User: The target is a plasmid-derived single-stranded DNA-binding protein from Bacteriovoracaceae, and the binder is a 77-residue minibinder.

Target sequence: MENKKHELFYGRLGVDPKLSYTKMSLPVCELSIGVTDDENKTVWKKVVVFGVMAELCHVHLKKGQEVFVRGQNKTREYTNKDGEQKIVNEITASFVAVAVGH

Starting binder: EALSSGGRVPFVLRAFVSDLNADFNDPRVARLLIRIARFTLRSLRVRGITFVDVEMIVGYRVQRRRFRINVDEPDDQ

Folding the sequences together gives this model.
């Protein structure tokens, strides 16, 4: 059962966005965002963006930029070659914002 | 004050949105953008009342609006 929890968070891009395409040619952009808490501990969040929004994020965002993300946390299961079930958490973004001109 | 002619250096928030029907006239959209703008201004240690130009990109459409933000006001939504 999918967990349809929405998250809103602020962080910094750790790498340049990675643009790719599905088998059906849907654009997908991956963002790796470091979120640092009050104790200077950094949690890395994987964010995926789809469609035209993905292409726009790839063009406009760069490593080191601070970004705000709103999206749905999605948990996916897969089985590796050893037969072990693995769980990955990704956030599918509905909203990405960046401050410019400061 | 030196900033009275328009406030501080212009602050622009650029937002990419997946909902193709997103519009500044939707109060849920406006409240989210104001919340993010206020949070961003606080992270930059801006206080008081300031203006933020918000550029919302929806597909290939660009919508722009200036918001008057009271950074010290708590979020009520």
């Amino acid at each position: 059962m999918e967990n349809k929890k929405h998250e809103l968070f602020y962080g910094r891009l750790g790498v340049d966005p990675k643009l790719s395409y599905t088998k059906m040619s849907l654009p997908v952009c991956e963002l790796s965002i470091g979120v640092t808490d009050d104790e200077n501990k950094t949690v890395w969040k994987k964010v995926v963006v789809f469609g035209v929004m993905a292409e726009l994020c790839h063009v406009h965002l760069k490593k080191g930029q601070e970004v705000f993300v709103r999206g749905q946390n999605k948990t996916r299961e897969y089985t590796n070659k050893d037969g072990e079930q693995k769980i990955v958490n990704e956030i599918t973004a509905s909203f990405v914002a960046v401050a410019v001109g400061h | 004050e030196a900033l009275s002619s328009g406030g501080r250096v212009p602050f622009v928030l650029r937002a990419f949105v997946s909902d193709l029907n997103a519009d500044f006239n939707d109060p849920r959209v406006a409240r989210l953008l104001i919340r993010i703008a206020r949070f961003t201004l606080r992270s930059l240690r801006v206080r008081g009342i300031t203006f933020v130009d918000v550029e919302m990109i929806v597909g290939y459409r660009v919508q722009r609006r200036r918001f008057r933000i009271n950074v010290d006001e708590p979020d009520d939504q």

What site does the binder occupy?

Advisor: It lies along the target strand running from S94 to V100. Its first strand pairs with that segment through backbone hydrogen bonds and also reaches a target helix bearing M53, L56 and H60. Its first helix covers the target's sheet around L8, Y10, F68 and F95. All structures and outcomes here are computed, not measured. Each trial alters the incumbent, meaning the best design so far.

User: Binder R14, in the first strand, makes a backbone hydrogen bond with target V98. Should I worry that R14->L might wreck binding?

Advisor: Yes, binding is predicted to worsen, so R14 stays. Leucine keeps the backbone bond and adds contact with target H60 and V98, so the contacts don't explain the loss. This position may suit a polar side chain better.

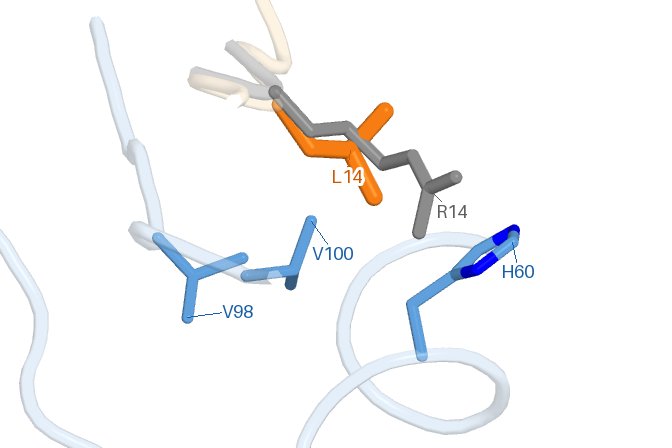
R14->L beside target H60, V98 and V100, with the old side chain gray, the new one orange and target residues blue. The close-ups each come from a single predicted structure, whose polar contacts are dashed; a bond that most other predictions lack is treated as absent in the text.

User: Binder Y60 sits in a loop against target V52. Does Y60->G weaken binding?

Advisor: No, predicted binding looks unaffected, and the incumbent stands. Glycine only grazes target V52 and L56, while the binder's helix gains some contacts and loses others. The tyrosine ring seems dispensable.

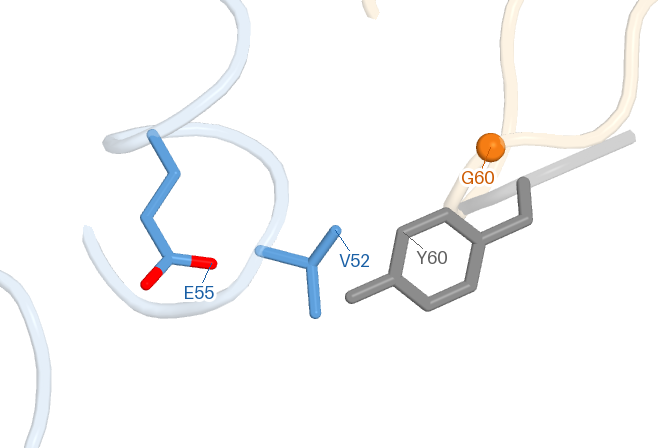
Y60->G with target V52 and E55.

User: Binder V12, in the first strand, rests on target V100 and pairs with its backbone. Is V12->T an improvement?

Advisor: Yes, a predicted improvement, and this variant becomes the incumbent. Threonine retains the backbone bond, though the packing against V100 drops out in this model. No new contact explains the gain. Perhaps threonine keeps valine's strand-friendly branching while its hydroxyl better suits a partly exposed spot.

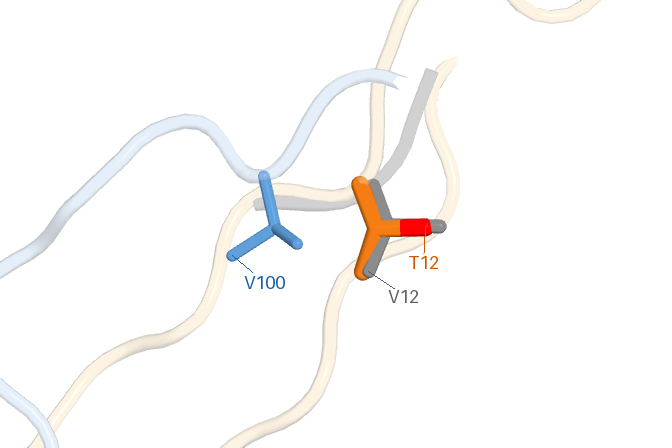
V12->T with target V100.

User: Binder I36, in the first helix, nestles against target L8, F68 and F95. I'm worried I36->L might spoil binding. Should I be?

Advisor: Yes, binding is expected to weaken, so I36 stays. Leucine touches only F95 of those residues, and binder R35 loses target L8. The two side chains are equally large, which suggests that shape matters on this hydrophobic patch.

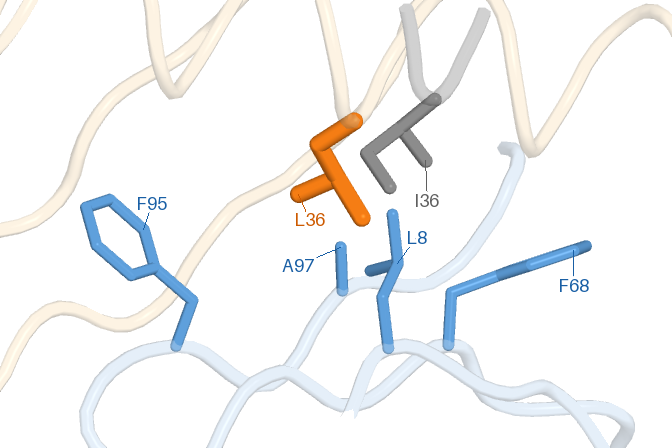
I36->L with target L8, F68, F95 and A97.

User: Binder F16, in the first strand, lies against target M53, L56, C57 and H60 and bonds to the backbone of V96. Does F16->R weaken binding?

Advisor: Yes, predicted binding is far weaker, and F16 is kept. The variant has no reliable modelled placement, so its contacts can't be read. The likely problem is a charged group replacing an aromatic ring against a largely hydrophobic face of the target helix.

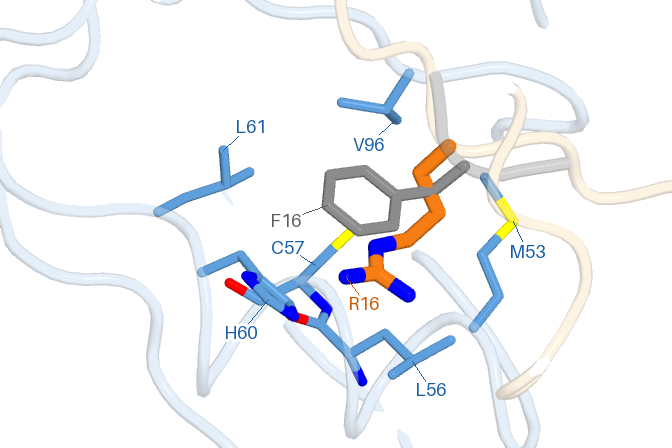
F16->R laid onto the earlier design's pose, with target M53, L56, C57, H60 and V96.

User: Back at binder I36, on target L8, F68 and F95, does I36->G improve binding?

Advisor: No, it is a large predicted regression, and the incumbent is unchanged. No trustworthy bound arrangement emerges. Glycine removes the side chain covering the patch and may also loosen the binder's helix.

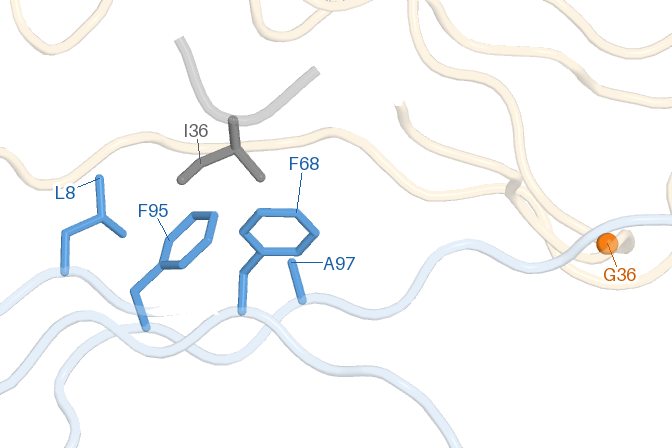
I36->G laid onto the earlier design's pose, with target L8, F68, F95 and A97.

User: Binder T12 pairs with the backbone of target V100. Is there reason to worry about T12->I?

Advisor: Yes, binding is predicted to suffer, so T12 remains. Isoleucine keeps the backbone bond and leans on V100, as valine does. Both rank below threonine, which supports a preference for polarity here over extra hydrophobic contact.

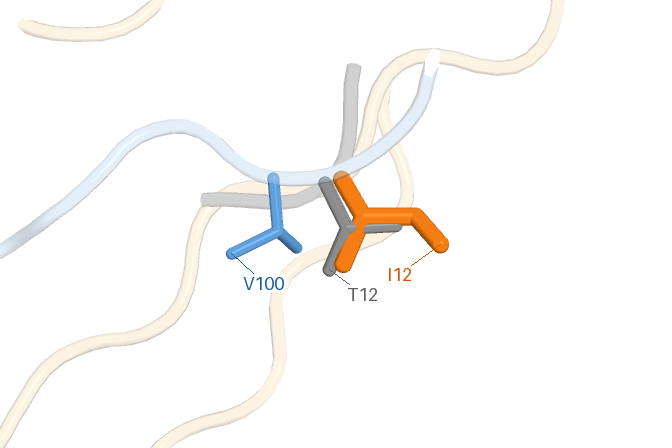
T12->I with target V100.

User: Does I36->W, at the binder helix position covering target L8, F68 and F95, weaken binding?

Advisor: Yes, in the prediction it does, and I36 stays. The binder shifts, with tryptophan touching target Y10, E66, V67, F68, A97 and V98 and hydrogen bonding to E66. Binder L13, L32 and R35 lose their respective contacts with target A97, F95 and L8, although others form. The ring is probably too bulky for the original fit.

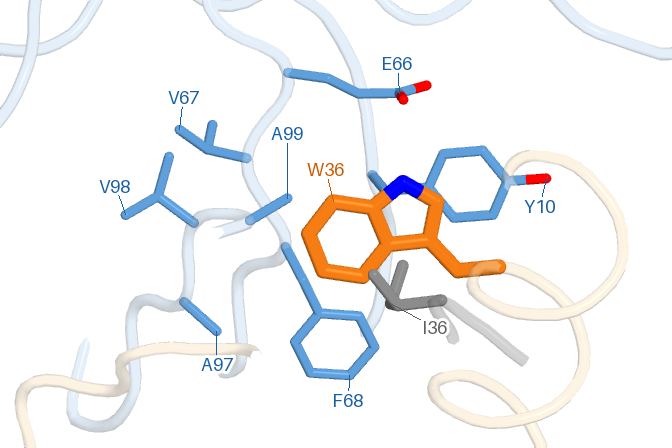
I36->W with the old binder laid onto the new pose, showing target Y10, E66, F68 and A97.

User: Binder S43, in the first helix, has no consistent contact with the target. Does S43->R represent an improvement?

Advisor: Yes, predicted binding improves, and the new incumbent carries both T12 and R43. Arginine lies against target Y10, hydrogen bonds to it and forms a salt bridge with target E66. Its length and positive charge appear to engage partners beyond serine's reach.

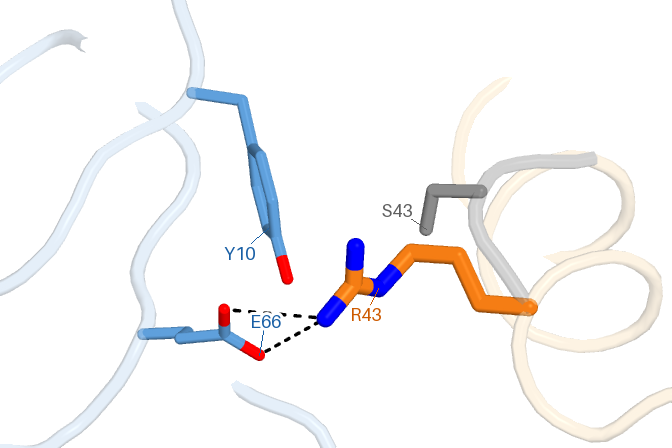
S43->R with target Y10 and E66.

User: Binder S18, in the loop after the first strand, touches target S94 and hydrogen bonds to its backbone through both main chain and side chain. Should I worry about S18->V?

Advisor: Yes, modelled binding worsens, so S18 is retained. Valine keeps the main-chain bond and touches target M53 and S94, but it has no hydroxyl. The added packing apparently fails to repay the lost hydrogen bond.

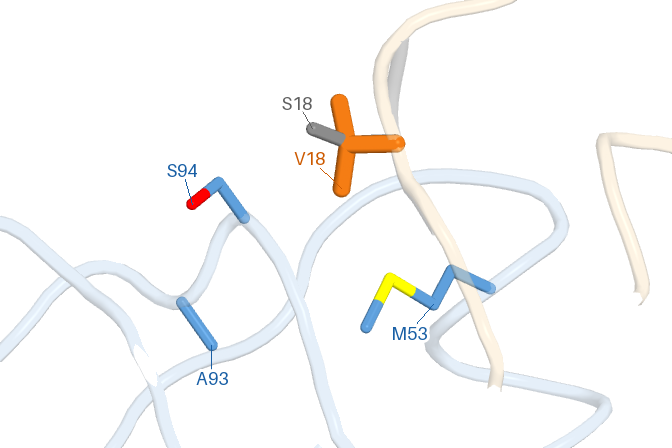
S18->V with target M53, A93 and S94.

User: Binder R43 now engages target Y10 and E66. Does R43->G weaken binding?

Advisor: Yes, it is predicted to, and R43 stays. Glycine makes no lasting contact with the target. Both glycine and serine rank below arginine, consistent with a real contribution from its interactions with Y10 and E66.

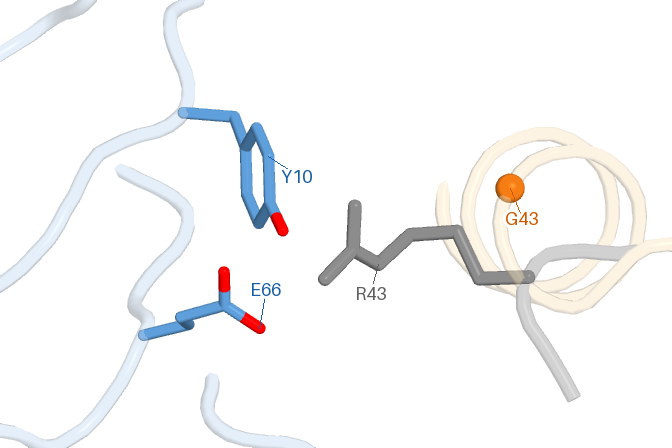
R43->G with target Y10 and E66.

User: Binder V17, in the first strand, touches target F95. Is V17->W an improvement?

Advisor: No, predicted binding is neither better nor worse, so V17 stays. Tryptophan also rests on F95, while binder F16 and I57 pick up contacts with target V96 and L56 respectively. There seems to be room for the ring but little reward for it.

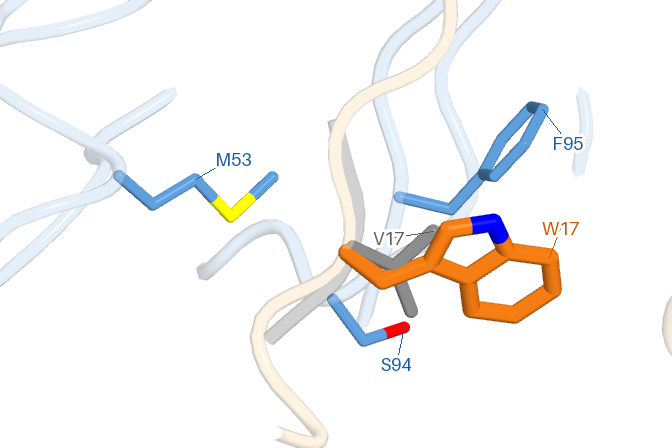
V17->W with target M53, S94 and F95.

User: Binder L44, in the first helix, touches target H102 in the starting design but has no stable partner in the incumbent. Might L44->R wreck binding?

Advisor: No, it seems to leave predicted binding alone, and it isn't carried forward. Arginine merely brushes target A99, G101 and H102, probably too lightly to matter.

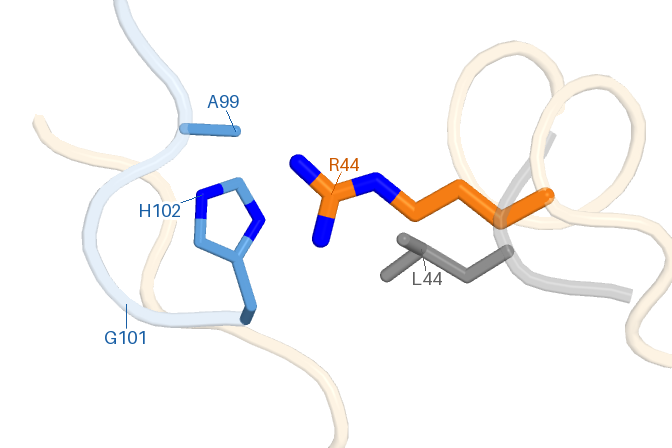
L44->R with target A99, G101 and H102.

User: Returning to binder V17, against target F95, does V17->S weaken binding?

Advisor: No, computed binding looks unaffected, and the incumbent stands. Serine only skims target M53, S94 and F95, and binder F16 and I57 gain the same contacts as with tryptophan. Since small polar and large aromatic residues both pass, this side chain probably contributes little.

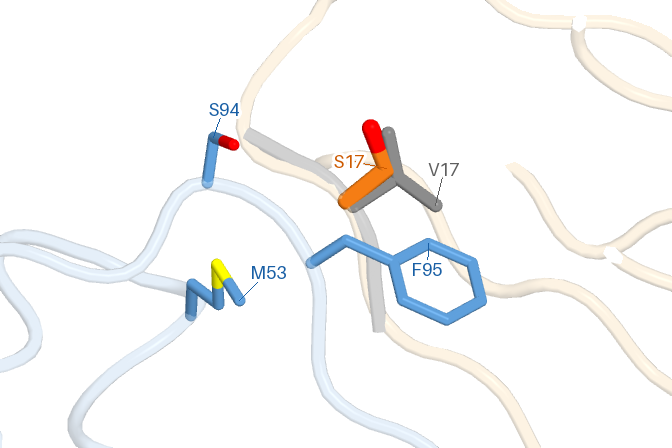
V17->S with target M53, S94 and F95.

User: Binder L13, in the first strand, sits on target A97. Does L13->V improve binding?

Advisor: No, it is a predicted regression, so L13 stays. Valine loses A97 and makes only glancing contact with target V98. Binder T12, which rests against target V100 in this incumbent, loses that packing too. Leucine's extra length is likely needed to reach a residue as small as alanine.

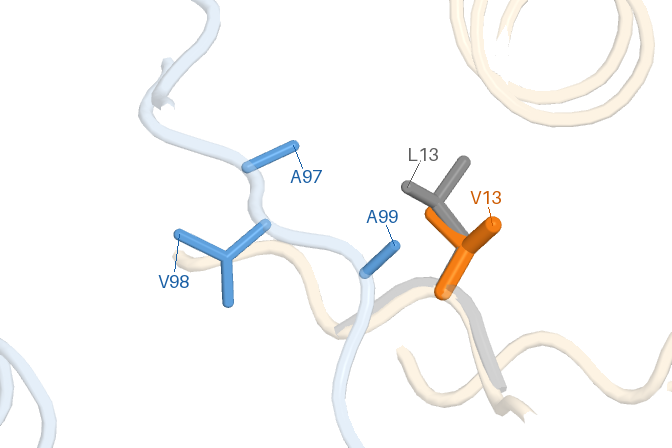
L13->V with target A97, V98 and A99.

User: Y60->D puts a charge where the binder's loop meets target V52. Should I be worried?

Advisor: No, binding is predicted to stay about the same, and the incumbent keeps Y60. Aspartate holds no steady contact, while binder F16 gains packing against target V96. As with glycine, losing the V52 contact seems to cost little.

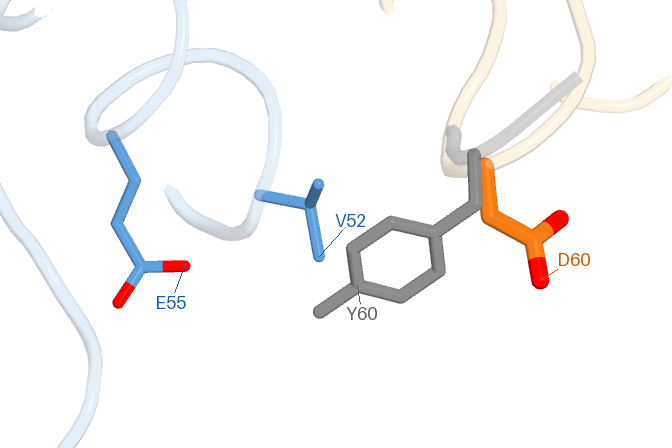
Y60->D with target V52 and E55.

User: Binder L44 still lacks a regular partner on the target. Does L44->T weaken binding?

Advisor: Yes, predicted binding falls sharply, so L44 remains. The variant can't be placed on the target with confidence, and the incumbent's contacts don't explain why. Leucine and the tolerated arginine are both longer and favor helices, so the short, beta-branched threonine may disturb the binder's helix or its internal packing.

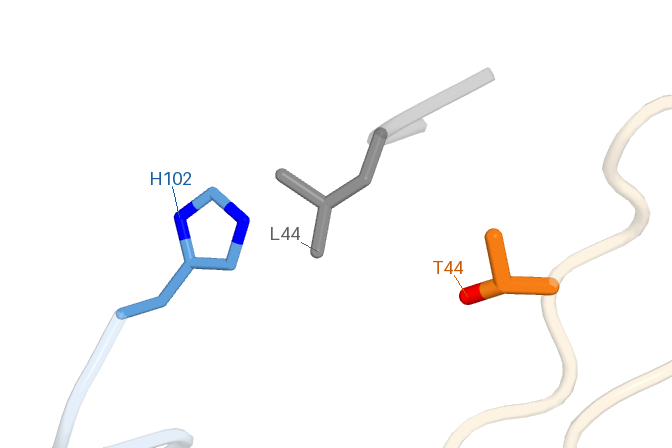
L44->T laid onto the earlier design's pose, with target H102.

User: Binder P10, in the loop before the first strand, lightly brushes target G101 and H102. Is P10->A an improvement?

Advisor: No, modelled binding is neither better nor worse, and P10 stays. Alanine has no persistent target contact, suggesting that proline's faint touch adds little.

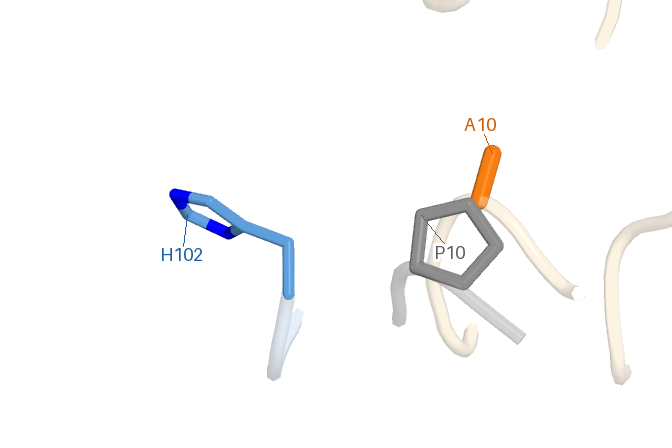
P10->A with target H102.

User: Which design comes out best overall?

Advisor: The incumbent carrying the substitutions V12->T and S43->R. It is predicted to bind far better than the start, and its interface is modelled with confidence.

Final binder: EALSSGGRVPFTLRAFVSDLNADFNDPRVARLLIRIARFTLRRLRVRGITFVDVEMIVGYRVQRRRFRINVDEPDDQ

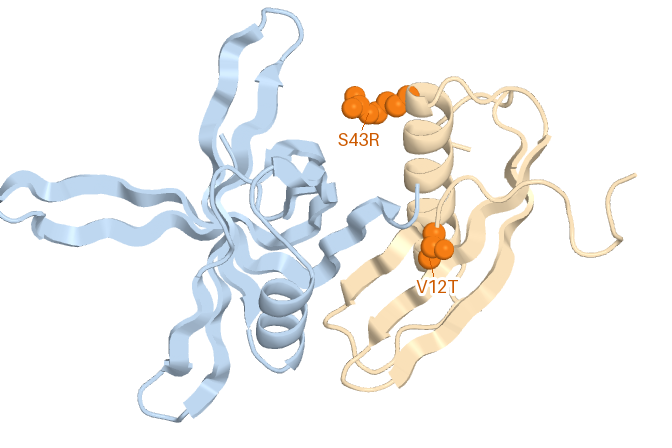
The whole final complex, with the target pale blue, the binder pale orange and the substituted side chains T12 and R43 as orange spheres.

User: What does this target want from a binder?

Advisor: The predictions favor a paired strand backed by well-fitted hydrophobic side chains. Binder positions 12, 14, 16 and 18 bond to the backbones of target V100, V98, V96 and S94. Phenylalanine at binder position 16 covers the target helix, leucine at 13 reaches target A97, and isoleucine at 36 fits target F68 and F95.

Around that core they favor polar binder residues: threonine at 12, arginine at 14, serine at 18 for its hydrogen bond to target S94, and arginine at 43 to reach target Y10 and E66. Binder positions 10, 17 and 60 tolerate the substitutions tried.

They most strongly disfavor arginine at binder position 16, glycine at 36 and threonine at 44. They also argue against reshaping or enlarging I36, shortening L13 or R43, and putting hydrophobic residues at 12, 14 or 18, even where those add contacts.